# Nanobody design against an HPr-like phosphocarrier protein

Target, a catabolite repression HPr-like protein from Eubacteriales: MIETPVVVKQEQGLDGRPIALLVQEASQYASKVYIHIDEKQINAKSIMGMMSLTLKEGETFTVVTEGEDEVKAAEGIKSFFSEDSK

Starting nanobody: QVQLVESGGGSVQAGGSLRLSCAASGKTYSILVTGWFRQAPGKEREGVAALWSGGGSQYYADSVKGRFTVSLDNAKNTVYLQMNSLKPEDTALYYCAAIIEPLSSSGVSSSKIYWGQGTQVTVSA

Computed backbone of the complex, before any changes:
Amino acid sequence: MIETPVVVKQEQGLDGRPIALLVQEASQYASKVYIHIDEKQINAKSIMGMMSLTLKEGETFTVVTEGEDEVKAAEGIKSFFSEDSK
Amino acid sequence: QVQLVESGGGSVQAGGSLRLSCAASGKTYSILVTGWFRQAPGKEREGVAALWSGGGSQYYADSVKGRFTVSLDNAKNTVYLQMNSLKPEDTALYYCAAIIEPLSSSGVSSSKIYWGQGTQVTVSA
């Protein structure tokens, strides 16, 4: 199990296409992928859960990956947030 | 500016059917995902169904599987939620939401999640 802290750096927050792309990215891995924020745990492979998520610039959350490819999953998700989302 | 408009809500007896519509007004470059959500009084909003516009996956909440069907009419740029075998527990305010890239005279604008104002569905026992 890997926990990866992430800070939203996008000025408009994490909204729109980045949400959809993140779901697609997470879905490529066999590992479980969850977003932990406040007291909620959101399945990153679930478009319905992720569409309910609104994150503002500067907010933090934790990506939790657990499974055979958990390291690749953590790196893939971390890399996703390292780029300026389109 | 893009707005989502729901329609088709109303009152029906248990076992009945309703079809909700969600149409985007304004010019859009793309619509990636459209989802239906509902909120009953005193409860948190929950996801009901979703459709990826690229001819891909559909999602349904367990409580509605086999009863609800989401579909897209590309020509009308409208997403439908067909609700069959309705139960009193389905009573809620139903919202559509979509990930949309608006189109303006300056080109494609940043994508956002857009929410409709909701349409009421009431199912009597």

The site comprised a target loop bearing D15 and G16, a helical stretch running from R17 to Q24, and a hydrophobic helical patch formed by I47, M48 and M51. The nanobody's CDR3 lay against the loop and R17, while V33, F37, A50, W52 and Y59 covered the hydrophobic surface. Both chains are numbered sequentially, not by an antibody scheme.

Every structure and outcome here was computed, so any statement about binding is a prediction. Each mutant was made from, and compared with, the working design, meaning the best one up to that point. Mutations always refer to the nanobody.

## The CDR loops around the target helices

The first mutant, T28N with S30T and W52T, underperformed the starting design in silico. It could not be placed on the target with confidence. T28 had made no lasting contact and S30 had only grazed target R17, whereas W52 had spanned target A20, V23, Q24 and I47. Losing that ring was a plausible cause, though it was not tested alone.

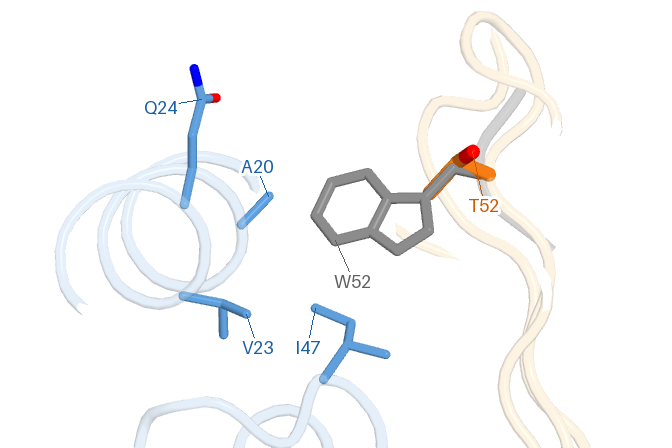
W52T beside target A20, V23, Q24 and I47, with the old side chain in gray, the new one in orange and target residues in blue. Each close-up shows one of several predicted models, with close polar atoms joined by dashes; the text follows the consensus of the predictions, so the two can differ.

P102E left the score essentially level and was not kept. Neither proline nor glutamate at this CDR3 position made steady contact with the target, so the new charge had no evident partner.

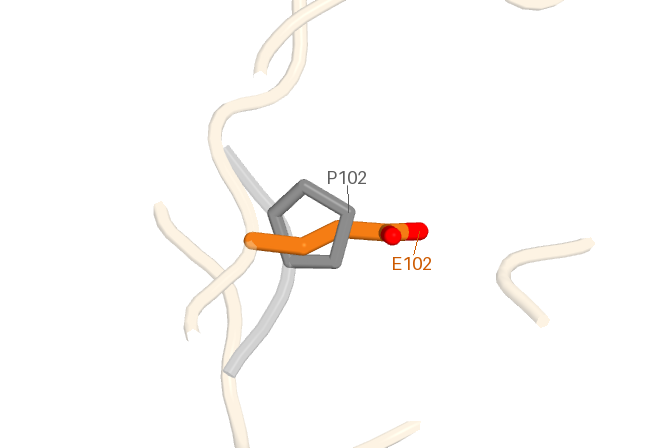
P102E, with no target residue near enough to draw.

L32Y with I113L was inferior by the score. In CDR1, the tyrosine kept leucine's contact with target R17, reached A20 and hydrogen-bonded to Q24, while framework F37 gained target M51. In CDR3, L113 still met M51 but lacked the backbone hydrogen bond to target D15, and S111 lost contact with G16. The losses along the target loop may have outweighed the gains.

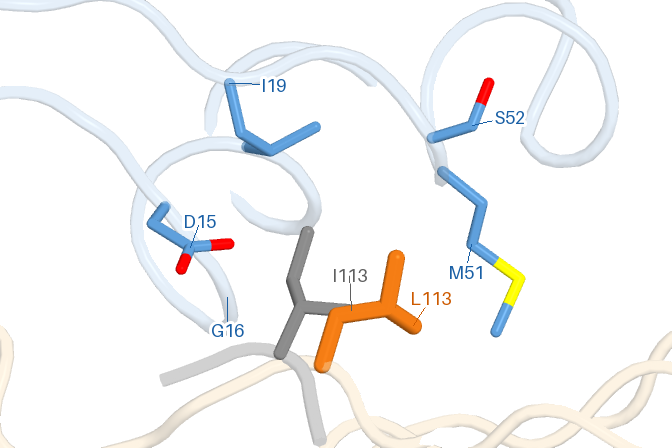
I113L with target D15, G16, I19, M51 and S52.

W52V with E101R underperformed by a wide margin in silico and gave no reliable pose. It removed the CDR2 tryptophan and also replaced E101's salt bridge to target R17 with a like charge. Repulsion was a reasonable suspect, but the two effects could not be separated.

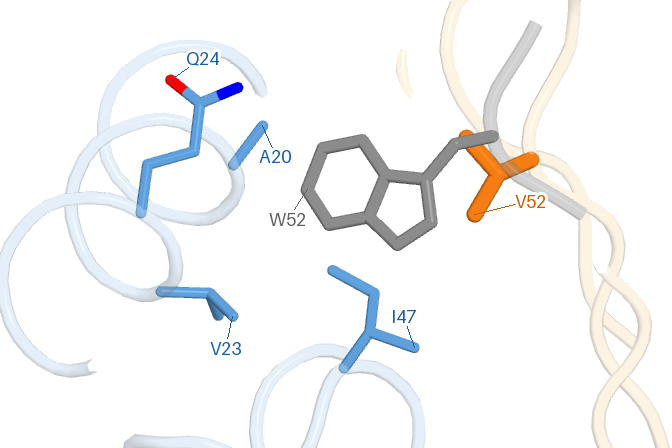
W52V with target A20, V23, Q24 and I47.

## CDR3 along the D15 loop, and neighboring CDR2 positions

E101D, S111H and I113L together were inferior by the score, and the binding mode was left uncertain. The original residues had supplied the salt bridge to target R17, a hydrogen bond to its backbone and the backbone bond to D15, respectively. Any of these could have been disturbed.

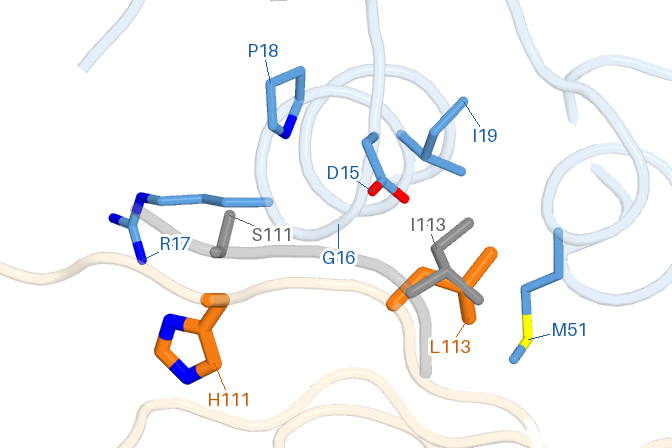
S111H and I113L with target D15, G16, R17, P18, I19 and M51.

S57T performed about the same in silico and was set aside. This CDR2 position had no sustained target contact with either side chain. Nanobody A50 lost its contact with target M48, at no evident cost.

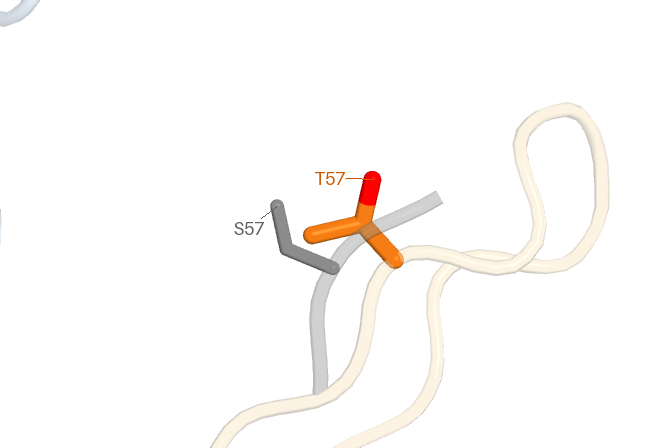
S57T, with no target residue within drawing range.

The combination of S30T, E101D and I113T also scored on a par with the working design, which stayed unchanged. T30 made no steady contact, the shorter D101 still formed the salt bridge to target R17, and T113 kept the backbone bond to D15 while giving up M51. F37 picked up M51, and S111 lost G16. Preserving the polar links may have been what made these changes tolerable.

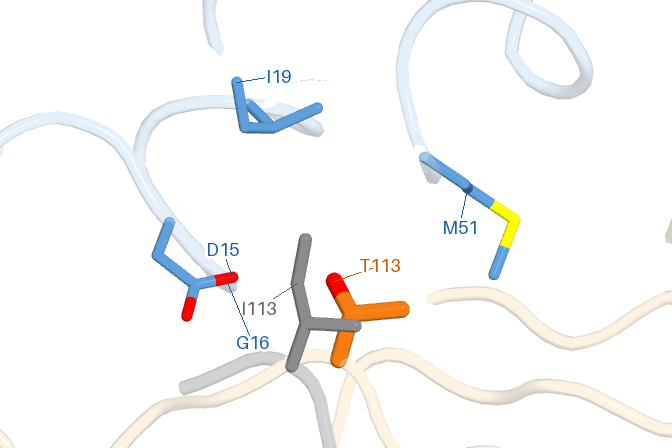
I113T with target D15, G16, I19 and M51.

S111W alone underperformed in silico, with no dependable placement on the target. The serine had nestled against target G16 and R17 and hydrogen-bonded to the R17 backbone. An indole probably could neither fit so close to the main chain nor reproduce that bond.

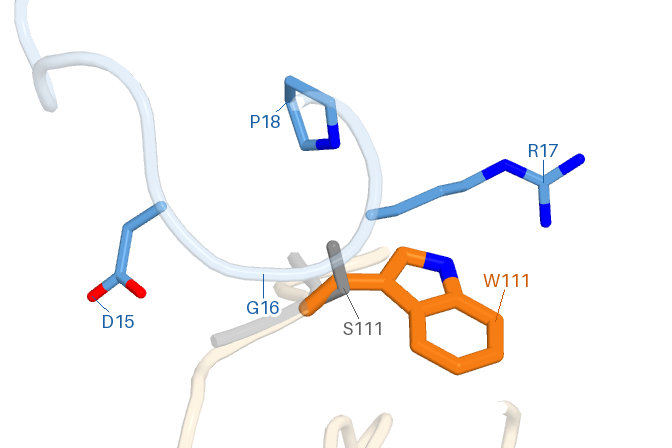
S111W with target D15, G16, R17 and P18.

The mutant carrying W52I, S109V and I113V outperformed the starting design in silico and became the working design. I52 held none of tryptophan's contacts steadily, position 109 stayed out of contact, and V113 kept the backbone bond to target D15 but not the contact with M51. Nanobody Y59 shifted from target M48 to I47, and I99 lost A20. These contacts did not explain the gain, and no single mutation could be credited, but the tryptophan was evidently dispensable in this combination.

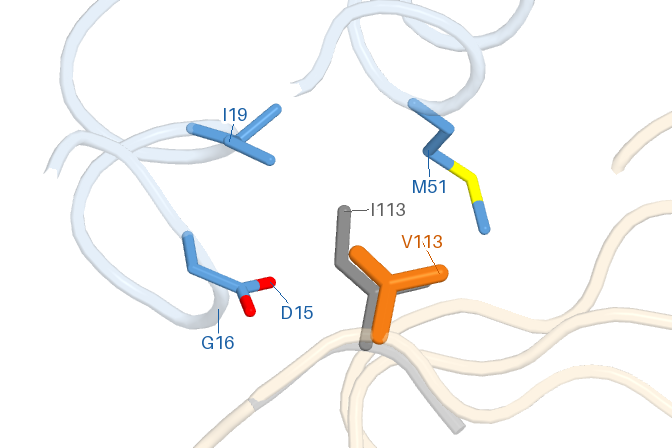
I113V with target D15, G16, I19 and M51.

E101D with V108R was far inferior by the score and yielded no trustworthy pose. E101 had paired with target R17, while V108 had made no steady contact. Since aspartate had been tolerated earlier, suspicion fell on the added positive charge, although the shorter acid might also have suited this background less well.

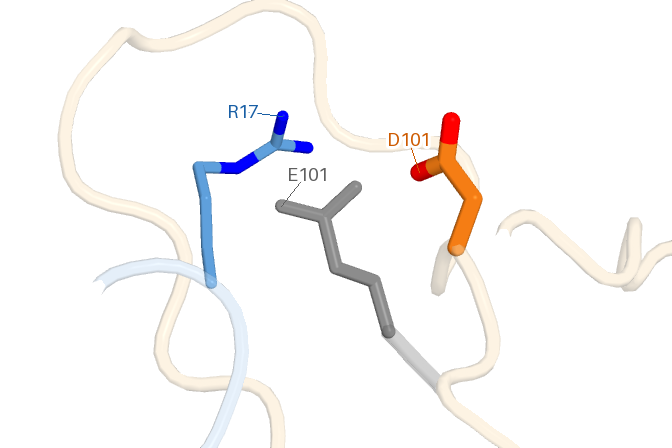
E101D laid onto the earlier design's pose, with target R17.

P102E, now in the new background, was superior by the score and was carried forward. The glutamate again made no steady target contact, but its neighbor E101 now lay against target R17 as well as forming the salt bridge, while S111 lost G16. Removing proline may have let the loop settle differently, or the extra negative charge may have favored the arginine's approach.

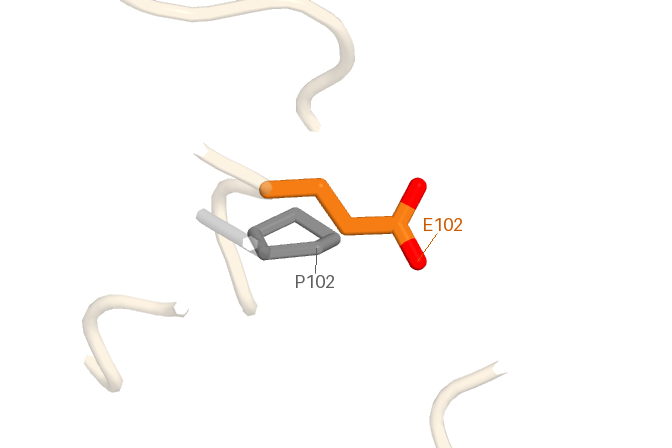
P102E, with no target residue close enough to appear.

## The I47, M48 and M51 patch and the loops beside it

A50V with A97T underperformed heavily in silico. V50 added target I47 to alanine's contact with M48, and T97 pressed against M51, which alanine had only brushed. Meanwhile E101 lost its close packing with target R17. The added bulk may have displaced the nanobody enough to loosen that fit.

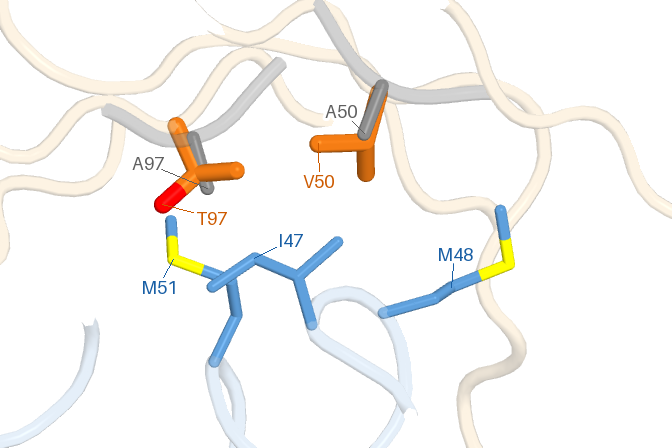
A50V and A97T with target I47, M48 and M51.

S57T, tried on this working design, again made no real difference to the score and was not adopted. Like serine, the threonine formed no lasting contact with the target.

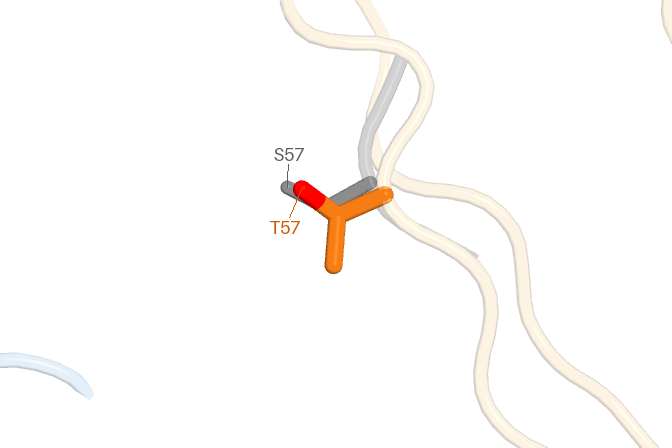
S57T, with no nearby target residue to show.

G35L, I52V and S111N together were far inferior by the score, and no pose could be assigned confidently. G35 had lightly touched target M51, I52 had skimmed I47, and S111 had bonded to the R17 backbone. Crowding at position 35 or loss of the serine's bond were plausible causes, but neither was isolated here.

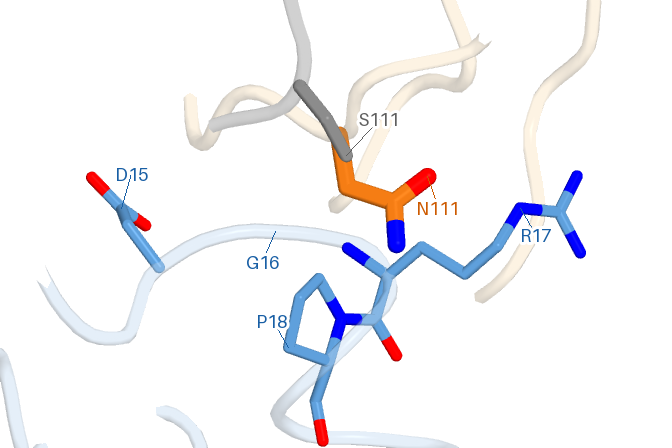
S111N laid onto the earlier design's pose, with target D15, G16, R17 and P18.

On its own, V33L underperformed sharply in silico and left the complex poorly defined. The CDR1 valine had rested against target I47 and M51. Leucine is also hydrophobic, so its greater length and different branching were the likely problem.

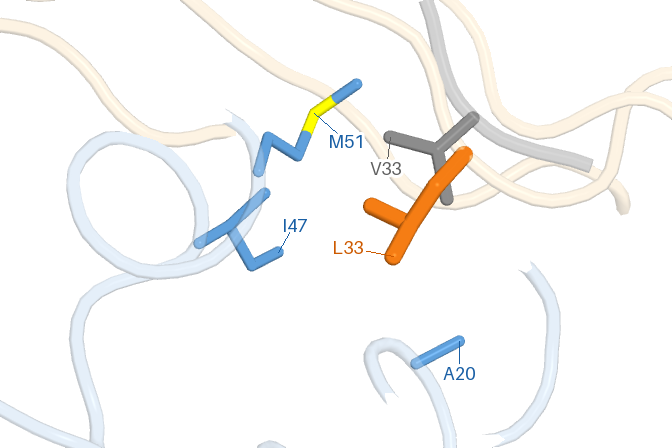
V33L with target A20, I47 and M51.

## The R17 side and the loop periphery

S111Y proved far inferior by the score, again without a credible pose. It replaced the serine that hydrogen-bonded to the backbone of target R17. Tyrosine also has a hydroxyl, but at the far end of a ring, supporting the inference that this position needed a small side chain.

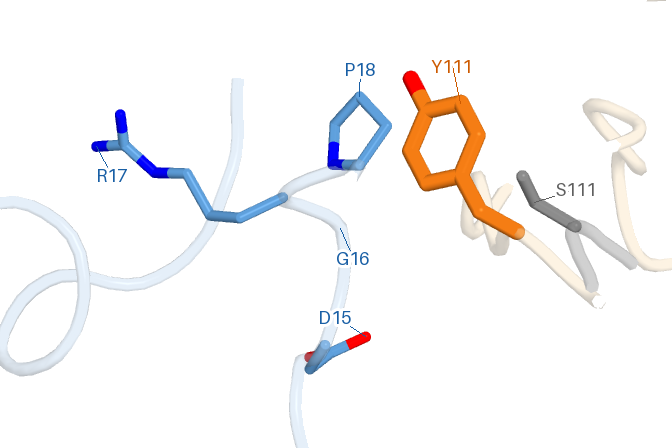
S111Y with target D15, G16, R17 and P18.

Y29F with G54S outperformed the working design in silico and replaced it. Neither position, in CDR1 and CDR2 respectively, contacted the target steadily before or after. An effect on loop shape was possible, but the contacts offered no explanation.

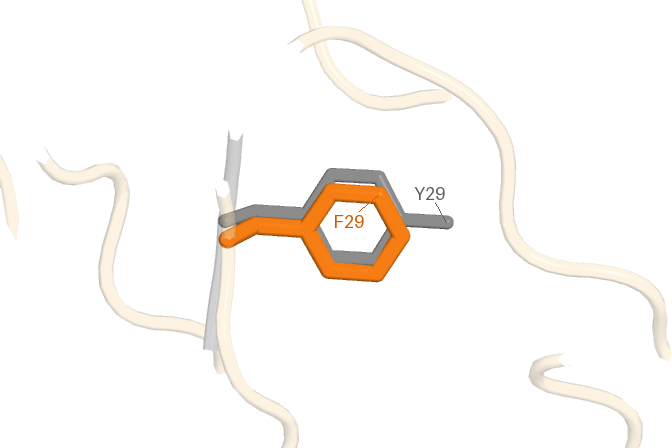
Y29F, with no target residue close enough to draw.

E101L underperformed by a large margin in silico. The glutamate had both lain against target R17 and formed a salt bridge with it, whereas leucine made no steady contact. S111 gained packing with target G16 and R17, and I99 lost I19. This single mutation gave the clearest evidence that the acid mattered to predicted binding.

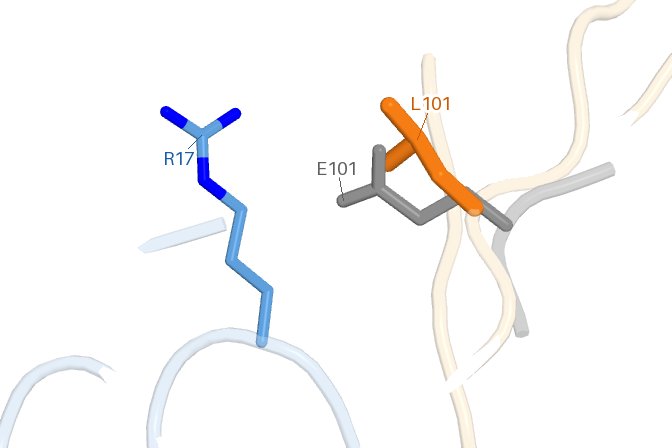
E101L with target R17.

## The resulting interface

The best design overall carried Y29F, W52I, G54S, P102E, S109V and I113V. It was far superior to the start by the score, although its predicted interface was only moderately confident.

Its sequence: QVQLVESGGGSVQAGGSLRLSCAASGKTFSILVTGWFRQAPGKEREGVAALISSGGSQYYADSVKGRFTVSLDNAKNTVYLQMNSLKPEDTALYYCAAIIEELSSSGVVSSKVYWGQGTQVTVSA

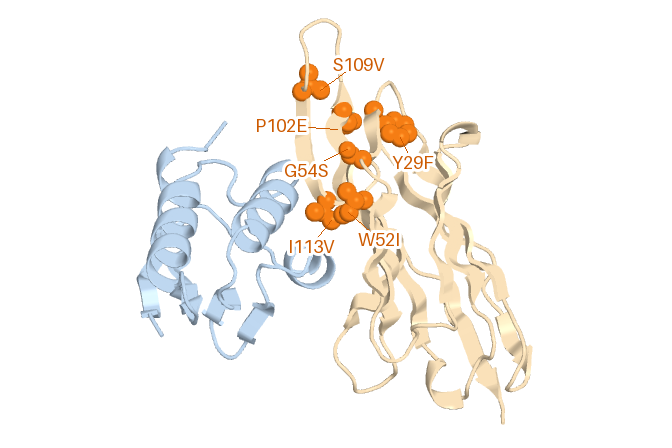
The whole final complex, with the target in pale blue, the nanobody in pale orange and side chains that differ from the start as orange spheres.

## What the target asks of a binder

The predictions favored a polar grip on the target's D15 to R17 segment. This called for an acid at nanobody position 101 to pair with R17, with glutamate the safer choice, and a small serine at 111 to hydrogen-bond to the R17 backbone. They also favored keeping the backbone bond from position 113 to D15, which isoleucine, valine and threonine, all β-branched, supported. Nanobody L32 flanked R17, and K112 lay against D15.

On the hydrophobic side, the predictions favored a close fit without added bulk. Nanobody V33 met target I47 and M51, F37 and A50 met M48, I52 and Y59 met I47, and I99 bridged G16, I19 and M51. Position 52 did not require an aromatic ring, though threonine and valine there appeared only in inferior combinations.

The computed results argued against aromatic residues at 111, leucine at 33 and removing the acid at 101. Less directly, because the mutations came in groups, they discouraged enlarging positions 35, 50 and 97, placing leucine at 113 and adding arginine to CDR3. Extra contacts alone did not predict a better design, while positions outside the interface, such as 102, could help in a suitable background.